The target is a dinitrogenase iron-molybdenum cofactor biosynthesis protein from Candidatus Woesearchaeota.

Target sequence: MKVVVSAKSNDIKSEVDPRFGRCRYFIIAHIENKVITSIEIIENTAKELEHGAGTKAAEIVAETGAKVLITGRLGPNAIEALSHFGIQAYSATCDINSAIKDFIDEKLKRI

Starting nanobody, numbered sequentially along its chain: QVQLQESGGGLVQPGGSLRLSCAASGTIADIPLLGWYRQAPGKERELVASILLLDTATYAESVEGRFTISRDNVKNTLYLQMNSLKPEDTAMYYCRDLVTGSWGQGTQVTVSS

Folding the sequences together gives this model.
């Protein structure tokens, strides 16, 4: 499965960005049988929008084929958009490596 | 980009241990995701362990608790410590740079009485 993480930088060592729509990058992890099989990094082009960043960011995440999002906070428009795409969101406030491991271990709170 | 060479395989009895090494020609400290695959006779290659830059490791259920992936950035080497080995662990083992897709040549592990 694909898991997307809102990231503060284009480095896998960075922290989860608590802002979903305004984060600078998305990190995409493929997970199969509890093992991380690939990592990709993409720029979040929604961050520059005057408005609608959360909804546009949800579209960007949906286009990756991800069914899981790890972030910090979501506004109501982002929640609604993610729900329409069938994407479940989880909260984390740690580095991205730990956040992905915590998701695999079922330790993250669903948003 | 990175050339990989495995070593440390061999013949071991059930319950035994081996440590595999993967020497790299490039700097492993900068590789975001490294992994160990295995291929048993007549089967497809399967990923059994992977490790991220901050040394967060993930394991296939079949090896969790028995295998430990680690890296030594000073020696520029990826390791797989295999404990409590079983006949079903018999396979050719490969290290891989999961970002570029580079493979090593493999090292054979045989677990038999």
């Amino acid at each position: 499965m694909k898991v997307v993480v809102s990231a503060k930088s284009n480095d896998i060592k960075s922290e989860v960005d608590p802002r979903f729509g305004r984060c600078r990058y998305f990190i995409i992890a493929h997970i199969e049988n509890k093992v991380i099989t690939s990592i990709e990094i993409i720029e979040n082009t929604a961050k520059e929008l005057e408005h609608g960043a959360g909804t546009k960011a949800a579209e960007i995440v949906a286009e990756t084929g991800a069914k899981v999002l790890i972030t910090g906070r979501l506004g109501p428009n982002a929640i609604e958009a993610l729900s329409h795409f069938g994407i479940q969101a989880y909260s984390a406030t740690c580095d991205i490596n730990s956040a992905i491991k915590d998701f695999i271990d079922e330790k993250l709170k669903r948003i | 980009q990175v050339q990989l060479q495995e070593s440390g395989g061999g013949l071991v009895q059930p319950g035994g241990s081996l440590r595999l090494s993967c020497a790299a020609s490039g700097t492993i400290a900068d590789i975001p995701l490294l992994g160990w695959y295995r291929q048993a006779p007549g089967k497809e290659r399967e990923l059994v362990a992977s490790i991220l830059l901050l040394d967060t490791a993930t394991y296939a259920e079949s090896v969790e608790g028995r295998f430990t992936i680690s890296r030594d950035n000073v020696k520029n080497t990826l390791y797989l410590q295999m404990n409590s080995l079983k006949p079903e662990d018999t396979a050719m083992y490969y290290c891989r740079d999961l970002v570029t897709g580079s493979w090593g040549q493999g090292t054979q592990v045989t677990v038999s009485s």

Every structure and every statement about binding here comes from computed predictions, not from measurements.

What does L54D do to the binder, whose CDR2 residue L54 rests against target K13, D95 and N97 and hydrogen bonds to N97 through its backbone? It is predicted to weaken binding greatly, so the starting design remains the reference. No reliable pose emerges, perhaps because aspartate removes nonpolar surface and brings a negative charge near target D95.

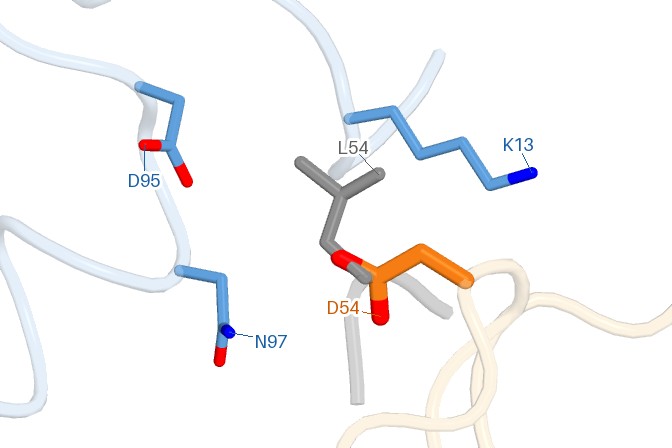
L54D beside target K13, D95 and N97, with the old side chain gray, the new one orange and target residues blue. Throughout, dashed lines are the polar contacts of just the one model drawn; the discussion ignores those that don't recur across predictions.

How does T56V fare, where the binder's threonine touches target helix residues N97 and K101? The modelled interface improves, and this variant becomes the reference. Valine keeps the same partners and is similar in shape, so a methyl group probably suits this spot better than a hydroxyl.

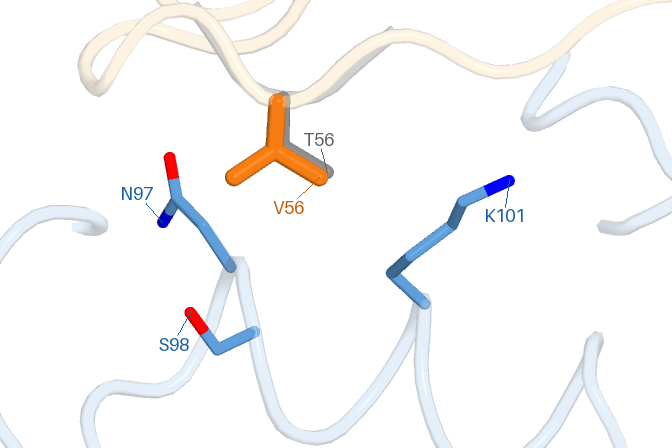
T56V near target N97, S98 and K101.

Binder S50 hydrogen bonds to the backbone of target I36, L53 lies against target I12 and K13, and Y59 grazes target N33, K34 and V35. What follows from S50T/L53V/Y59S? Predicted affinity increases, and all three replacements are carried forward. T50 keeps the hydrogen bond and adds contact with target V35, which S59 only brushes. V53 retains its partners and gains a backbone hydrogen bond to target N97. In CDR1, D30 gains a salt bridge with target K13, and P32 meets target I12. The loops may sit more snugly, though no single replacement can be credited.

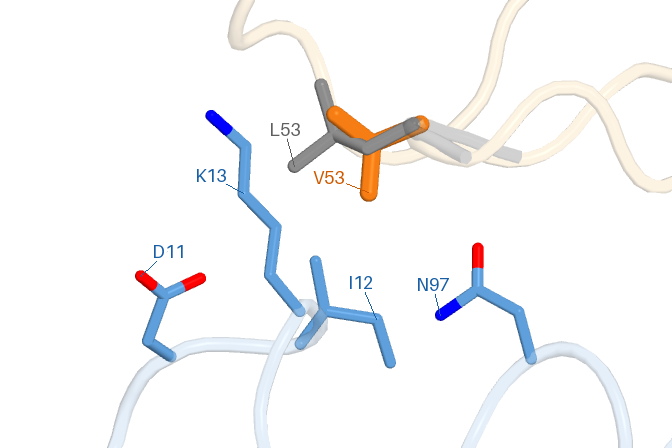
L53V among target D11, I12, K13 and N97.

What about L33F in CDR1, where leucine lies across target strand residues I36, T37 and S38? The modelled interface deteriorates sharply. The binder can no longer be placed with confidence, which suggests that a rigid ring is too bulky against this strand.

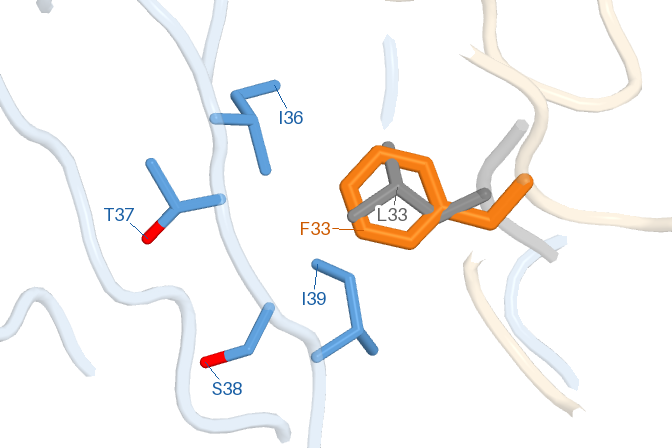
L33F alongside target I36, T37, S38 and I39.

Binder V53 contacts target I12, K13 and N97, V56 meets target N97 and K101, and S59 skims target V35. What happens when V53L/V56T/S59Y restores the starting residues? Predicted affinity decreases steeply. T56 keeps the same neighbours and Y59 makes only glancing contact, but the backbone bond from position 53 to target N97 disappears, as does binder D30's salt bridge with target K13. Those losses may add to the cost of giving up V56.

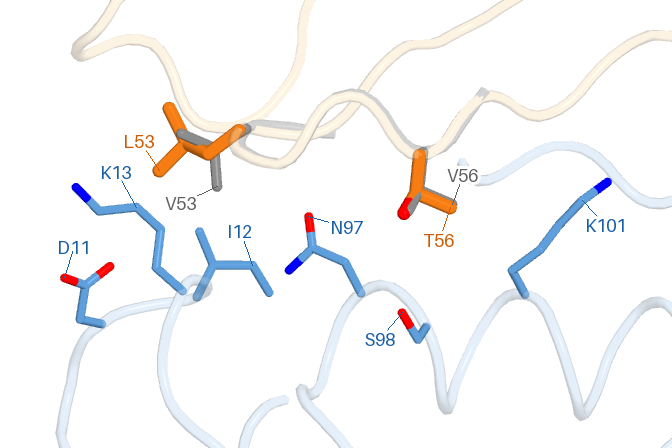
V53L and V56T with target I12, K13, N97 and K101.

What if the variant is T50S/V53L, changing the threonine that engages target V35 and I36 and the valine beside target I12 and K13? This is predicted to be very damaging. S50 still bonds to target I36 but loses V35. Binder L53 and L54 both lack their backbone bonds to target N97, and D30 loses its salt bridge, although binder E61 gains one with target K34. Similar losses in both variants containing V53L suggest that valine helps seat the loop.

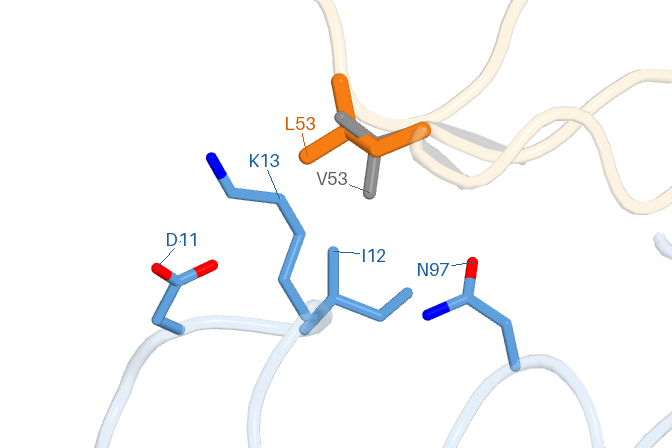
V53L next to target D11, I12, K13 and N97.

How does the interface respond to V53W/V56W, replacing the valines that face target I12 and K13, and target N97 and K101, respectively? A large decrease in predicted affinity follows. There is no dependable pose, plausibly because one or both tryptophans overfill spaces that suit a compact side chain.

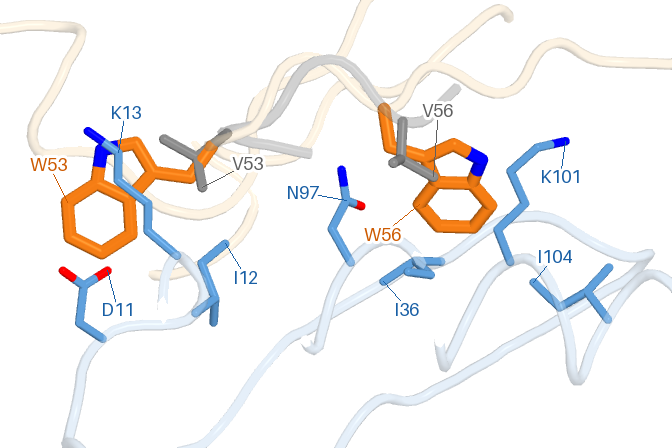
V53W and V56W amid target I12, K13, I36, N97, K101 and I104.

Binder T50 sits against target V35 and bonds to the I36 backbone, while L54 meets target K13, D95 and N97. What comes of T50L/L54R? The pair is predicted to weaken binding severely, leaving no trustworthy pose. Leucine has no hydroxyl to offer the strand, and arginine would bring positive charge near target K13; either could be responsible.

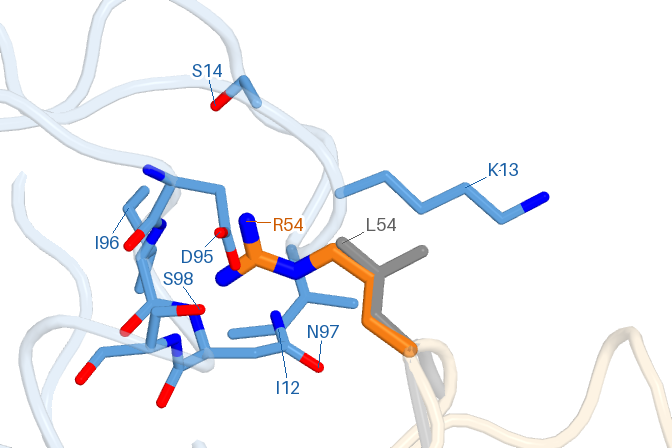
L54R, with the variant laid onto the earlier design's pose, near target K13, D95 and N97.

Does L54F change matters, putting another nonpolar residue where leucine touches target K13, D95 and N97? The modelled interface deteriorates greatly. Phenylalanine still reaches target K13 and D95, but loses its packing and backbone bond with N97, and binder V53 loses its bond there too. The ring probably nudges the loop away from the helix.

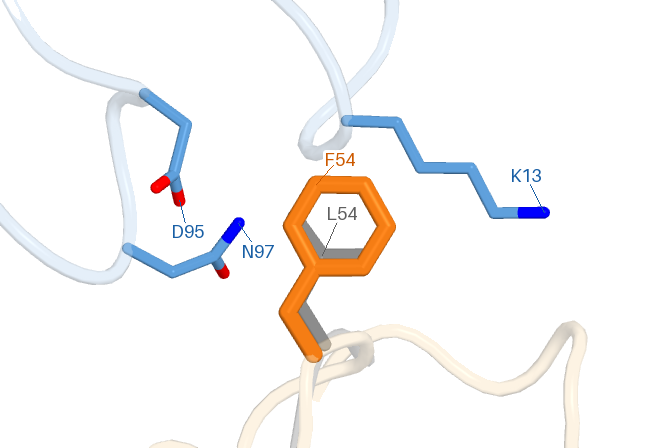
L54F facing target K13, D95 and N97.

And L54F/L98Y, which pairs that replacement with one in CDR3, where L98 touches target T37? The combination is predicted to be highly damaging, and its pose is uncertain. Since L54F was already costly alone, the result says little about tyrosine itself.

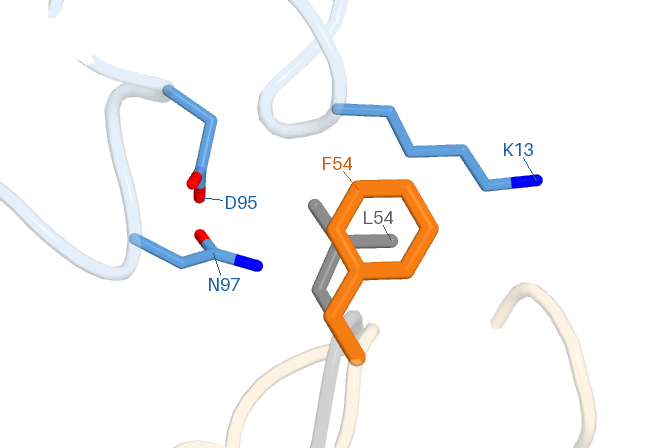
L54F in the paired variant, with target K13, D95 and N97.

Binder T58 touches target I36 and hydrogen bonds to its backbone, while S59 is only just in reach of target V35. What is the effect of T58F/S59L? It is predicted to strengthen binding, and the variant becomes the reference. F58 gives up the hydrogen bond but spans target V35, I36, I100, K101 and I104, while L59 remains marginal. Binder A57 gains a backbone bond to target K101, and framework L47 loses contact with target T37. Covering the largely nonpolar patch between strand and helix is the likely benefit, although neither replacement is tested alone.

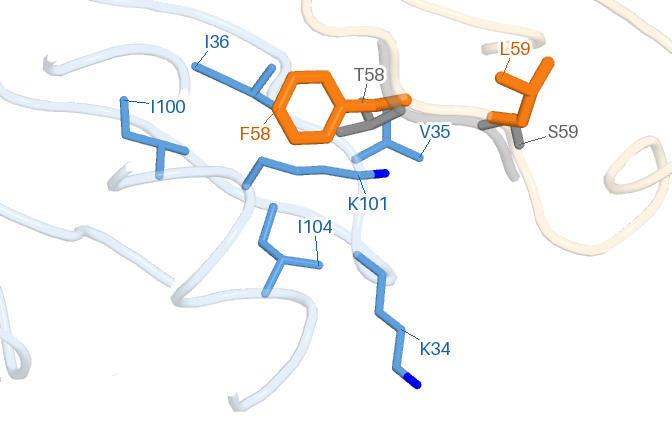
T58F and S59L with target V35, I36, I100, K101 and I104.

Where does L54M lead, with a flexible side chain replacing the leucine against target K13, D95 and N97? Predicted affinity decreases, so leucine stays. Methionine keeps those partners and the backbone bond, so the contacts do not explain the result.

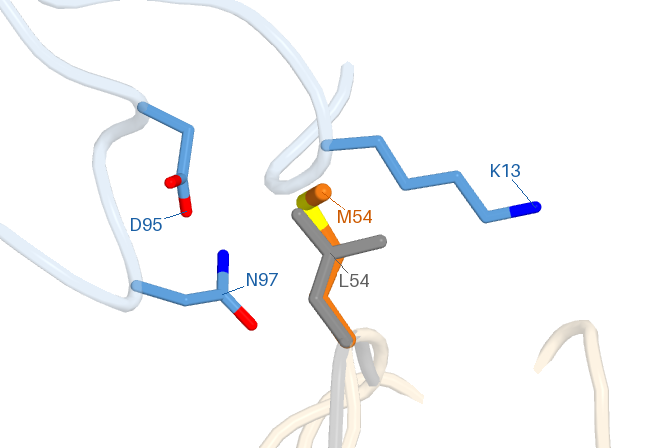
L54M close to target K13, D95 and N97.

Binder L52 bridges target I36 and N97, L54 adjoins target K13, D95 and N97, and A57 bonds through its backbone to target K101. How does L52Y/L54T/A57E turn out? It is predicted to weaken binding drastically, and no convincing pose is found. Added bulk at 52, shorter reach at 54 and a new charge at 57 could each contribute.

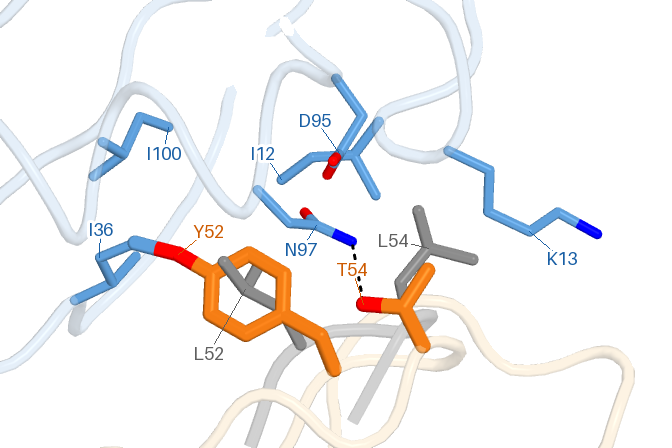
L52Y and L54T among target K13, I36, D95 and N97.

Binder F58 covers the patch between strand and helix, L98 touches target T37, and V99 has no lasting contact. What does F58L/L98H/V99T bring? The modelled interface deteriorates substantially. L58 misses target I100, H98 only grazes target T37, and T99 stays unengaged. Binder P32, L33 and T50 lose contact with target I12, T37 and V35, respectively. This looser packing seems to outweigh binder L47's return to target T37 and a new salt bridge from binder E64 to target K34.

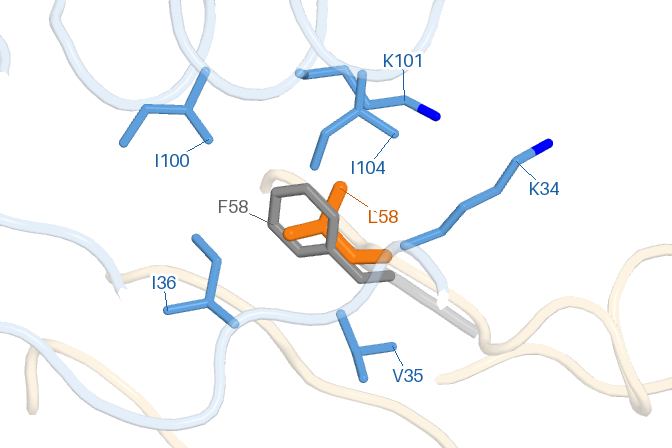
F58L opposite target V35, I36, I100, K101 and I104.

What of L54V/L98I, which changes the leucine at target K13, D95 and N97 and the leucine at target T37? Predicted affinity decreases by a wide margin. V54 touches only target N97, without the backbone bond, and I98 shifts to target S38. Binder L47 and T50 lose target V35, and L47 takes over from L33 at target T37. Side-chain shape evidently matters even among similar residues, though the two effects cannot be separated.

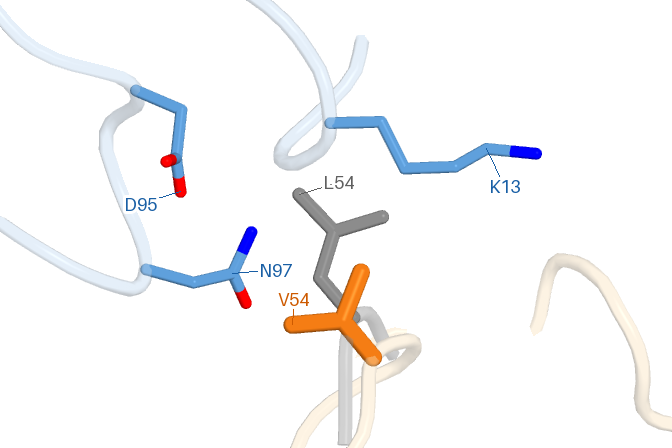
L54V set against target K13, D95 and N97.

Binder L33 lies along target I36, T37 and S38, and T50 contacts target V35 and I36, bonding to the latter's backbone. What results from L33R/T50V? The variant is predicted to be severely damaging, with no settled pose. Partly burying arginine's charge, removing threonine's hydroxyl, or both may disrupt the fit along the strand.

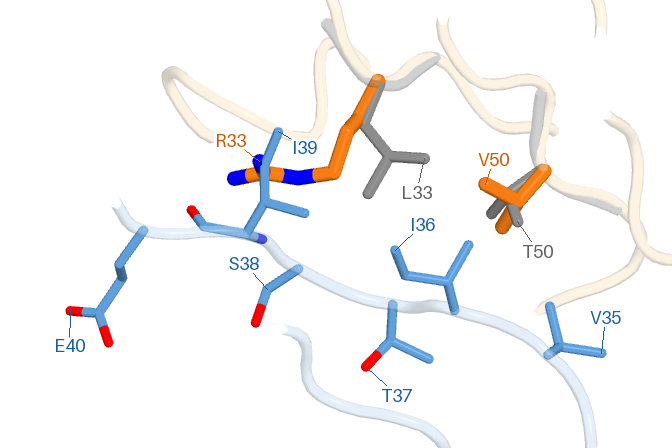
L33R and T50V, with the variant laid onto the earlier design's pose, along target V35 to E40.

How does T50N compare, placing an amide where threonine's hydroxyl and methyl face target V35 and I36? The modelled interface deteriorates heavily. Asparagine keeps the hydrogen bond to the target I36 backbone but loses the packing. Binder L33 also loses target T37, and F58 loses target I100. The hydrogen bond alone appears insufficient without threonine's close fit.

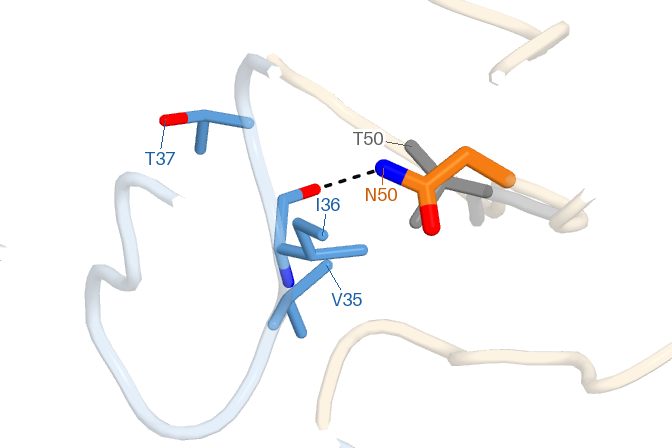
T50N beside target V35, I36 and T37.

Binder L33 rests on the target strand, V53 contacts target I12, K13 and N97, and F58 spans strand and helix. What happens with L33V/V53L/F58N? It is predicted to weaken binding greatly, and the binder cannot be reliably positioned. Exchanging the ring for a small polar group is a plausible cause, but the other replacements may share the blame.

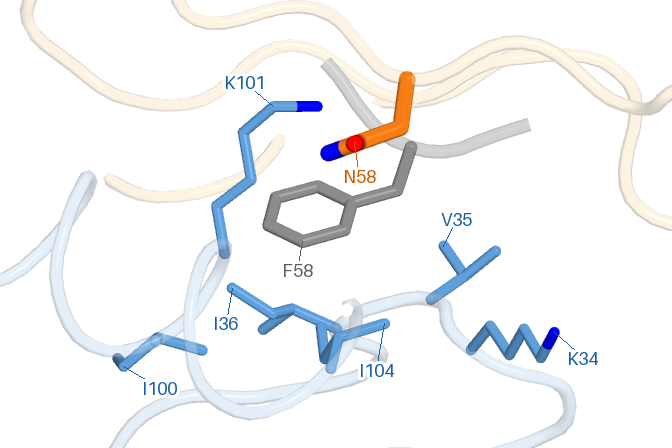
F58N near target V35, I36, I100, K101 and I104.

The best design overall is the reference established by T58F/S59L, which differs from the start by S50T/L53V/T56V/T58F/Y59L. Its interface is modelled with confidence, and its predicted affinity is much higher than that of the starting nanobody.

Final sequence: QVQLQESGGGLVQPGGSLRLSCAASGTIADIPLLGWYRQAPGKERELVATILVLDVAFLAESVEGRFTISRDNVKNTLYLQMNSLKPEDTAMYYCRDLVTGSWGQGTQVTVSS

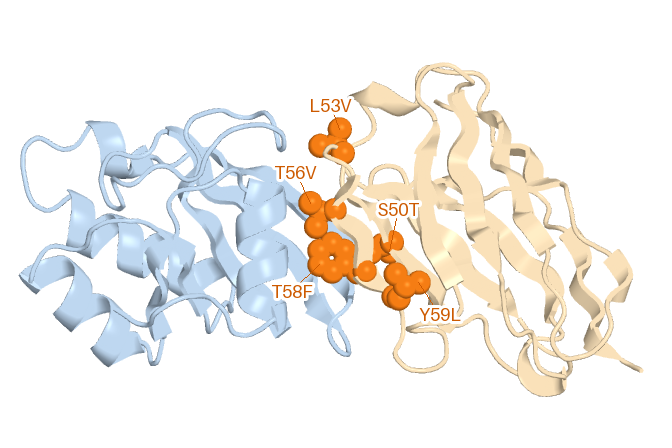
The whole final complex, with the target pale blue, the binder pale orange and side chains that differ from the start as orange spheres.

The predictions favor a binder whose CDR2 carries the interface with closely fitted, mostly nonpolar side chains. At binder position 50 they favor threonine, which both contacts target V35 and bonds to the target I36 backbone. They favor compact valines at 53 and 56, leucine at 54, and phenylalanine at 58 to reach from target V35 and I36 across to I100, K101 and I104. Single replacements support the choices at 50, 54 and 56, while those at 53 and 58 rest on combined variants.

The favored model also keeps backbone bonds from binder V53 and L54 to target N97 and from A57 to target K101, the salt bridge from binder D30 to target K13, and binder leucines 33, 47, 52 and 98 along the target strand. The predictions argue against phenylalanine at binder position 33 or 54, aspartate or even methionine at 54, asparagine at 50, and paired tryptophans at 53 and 56.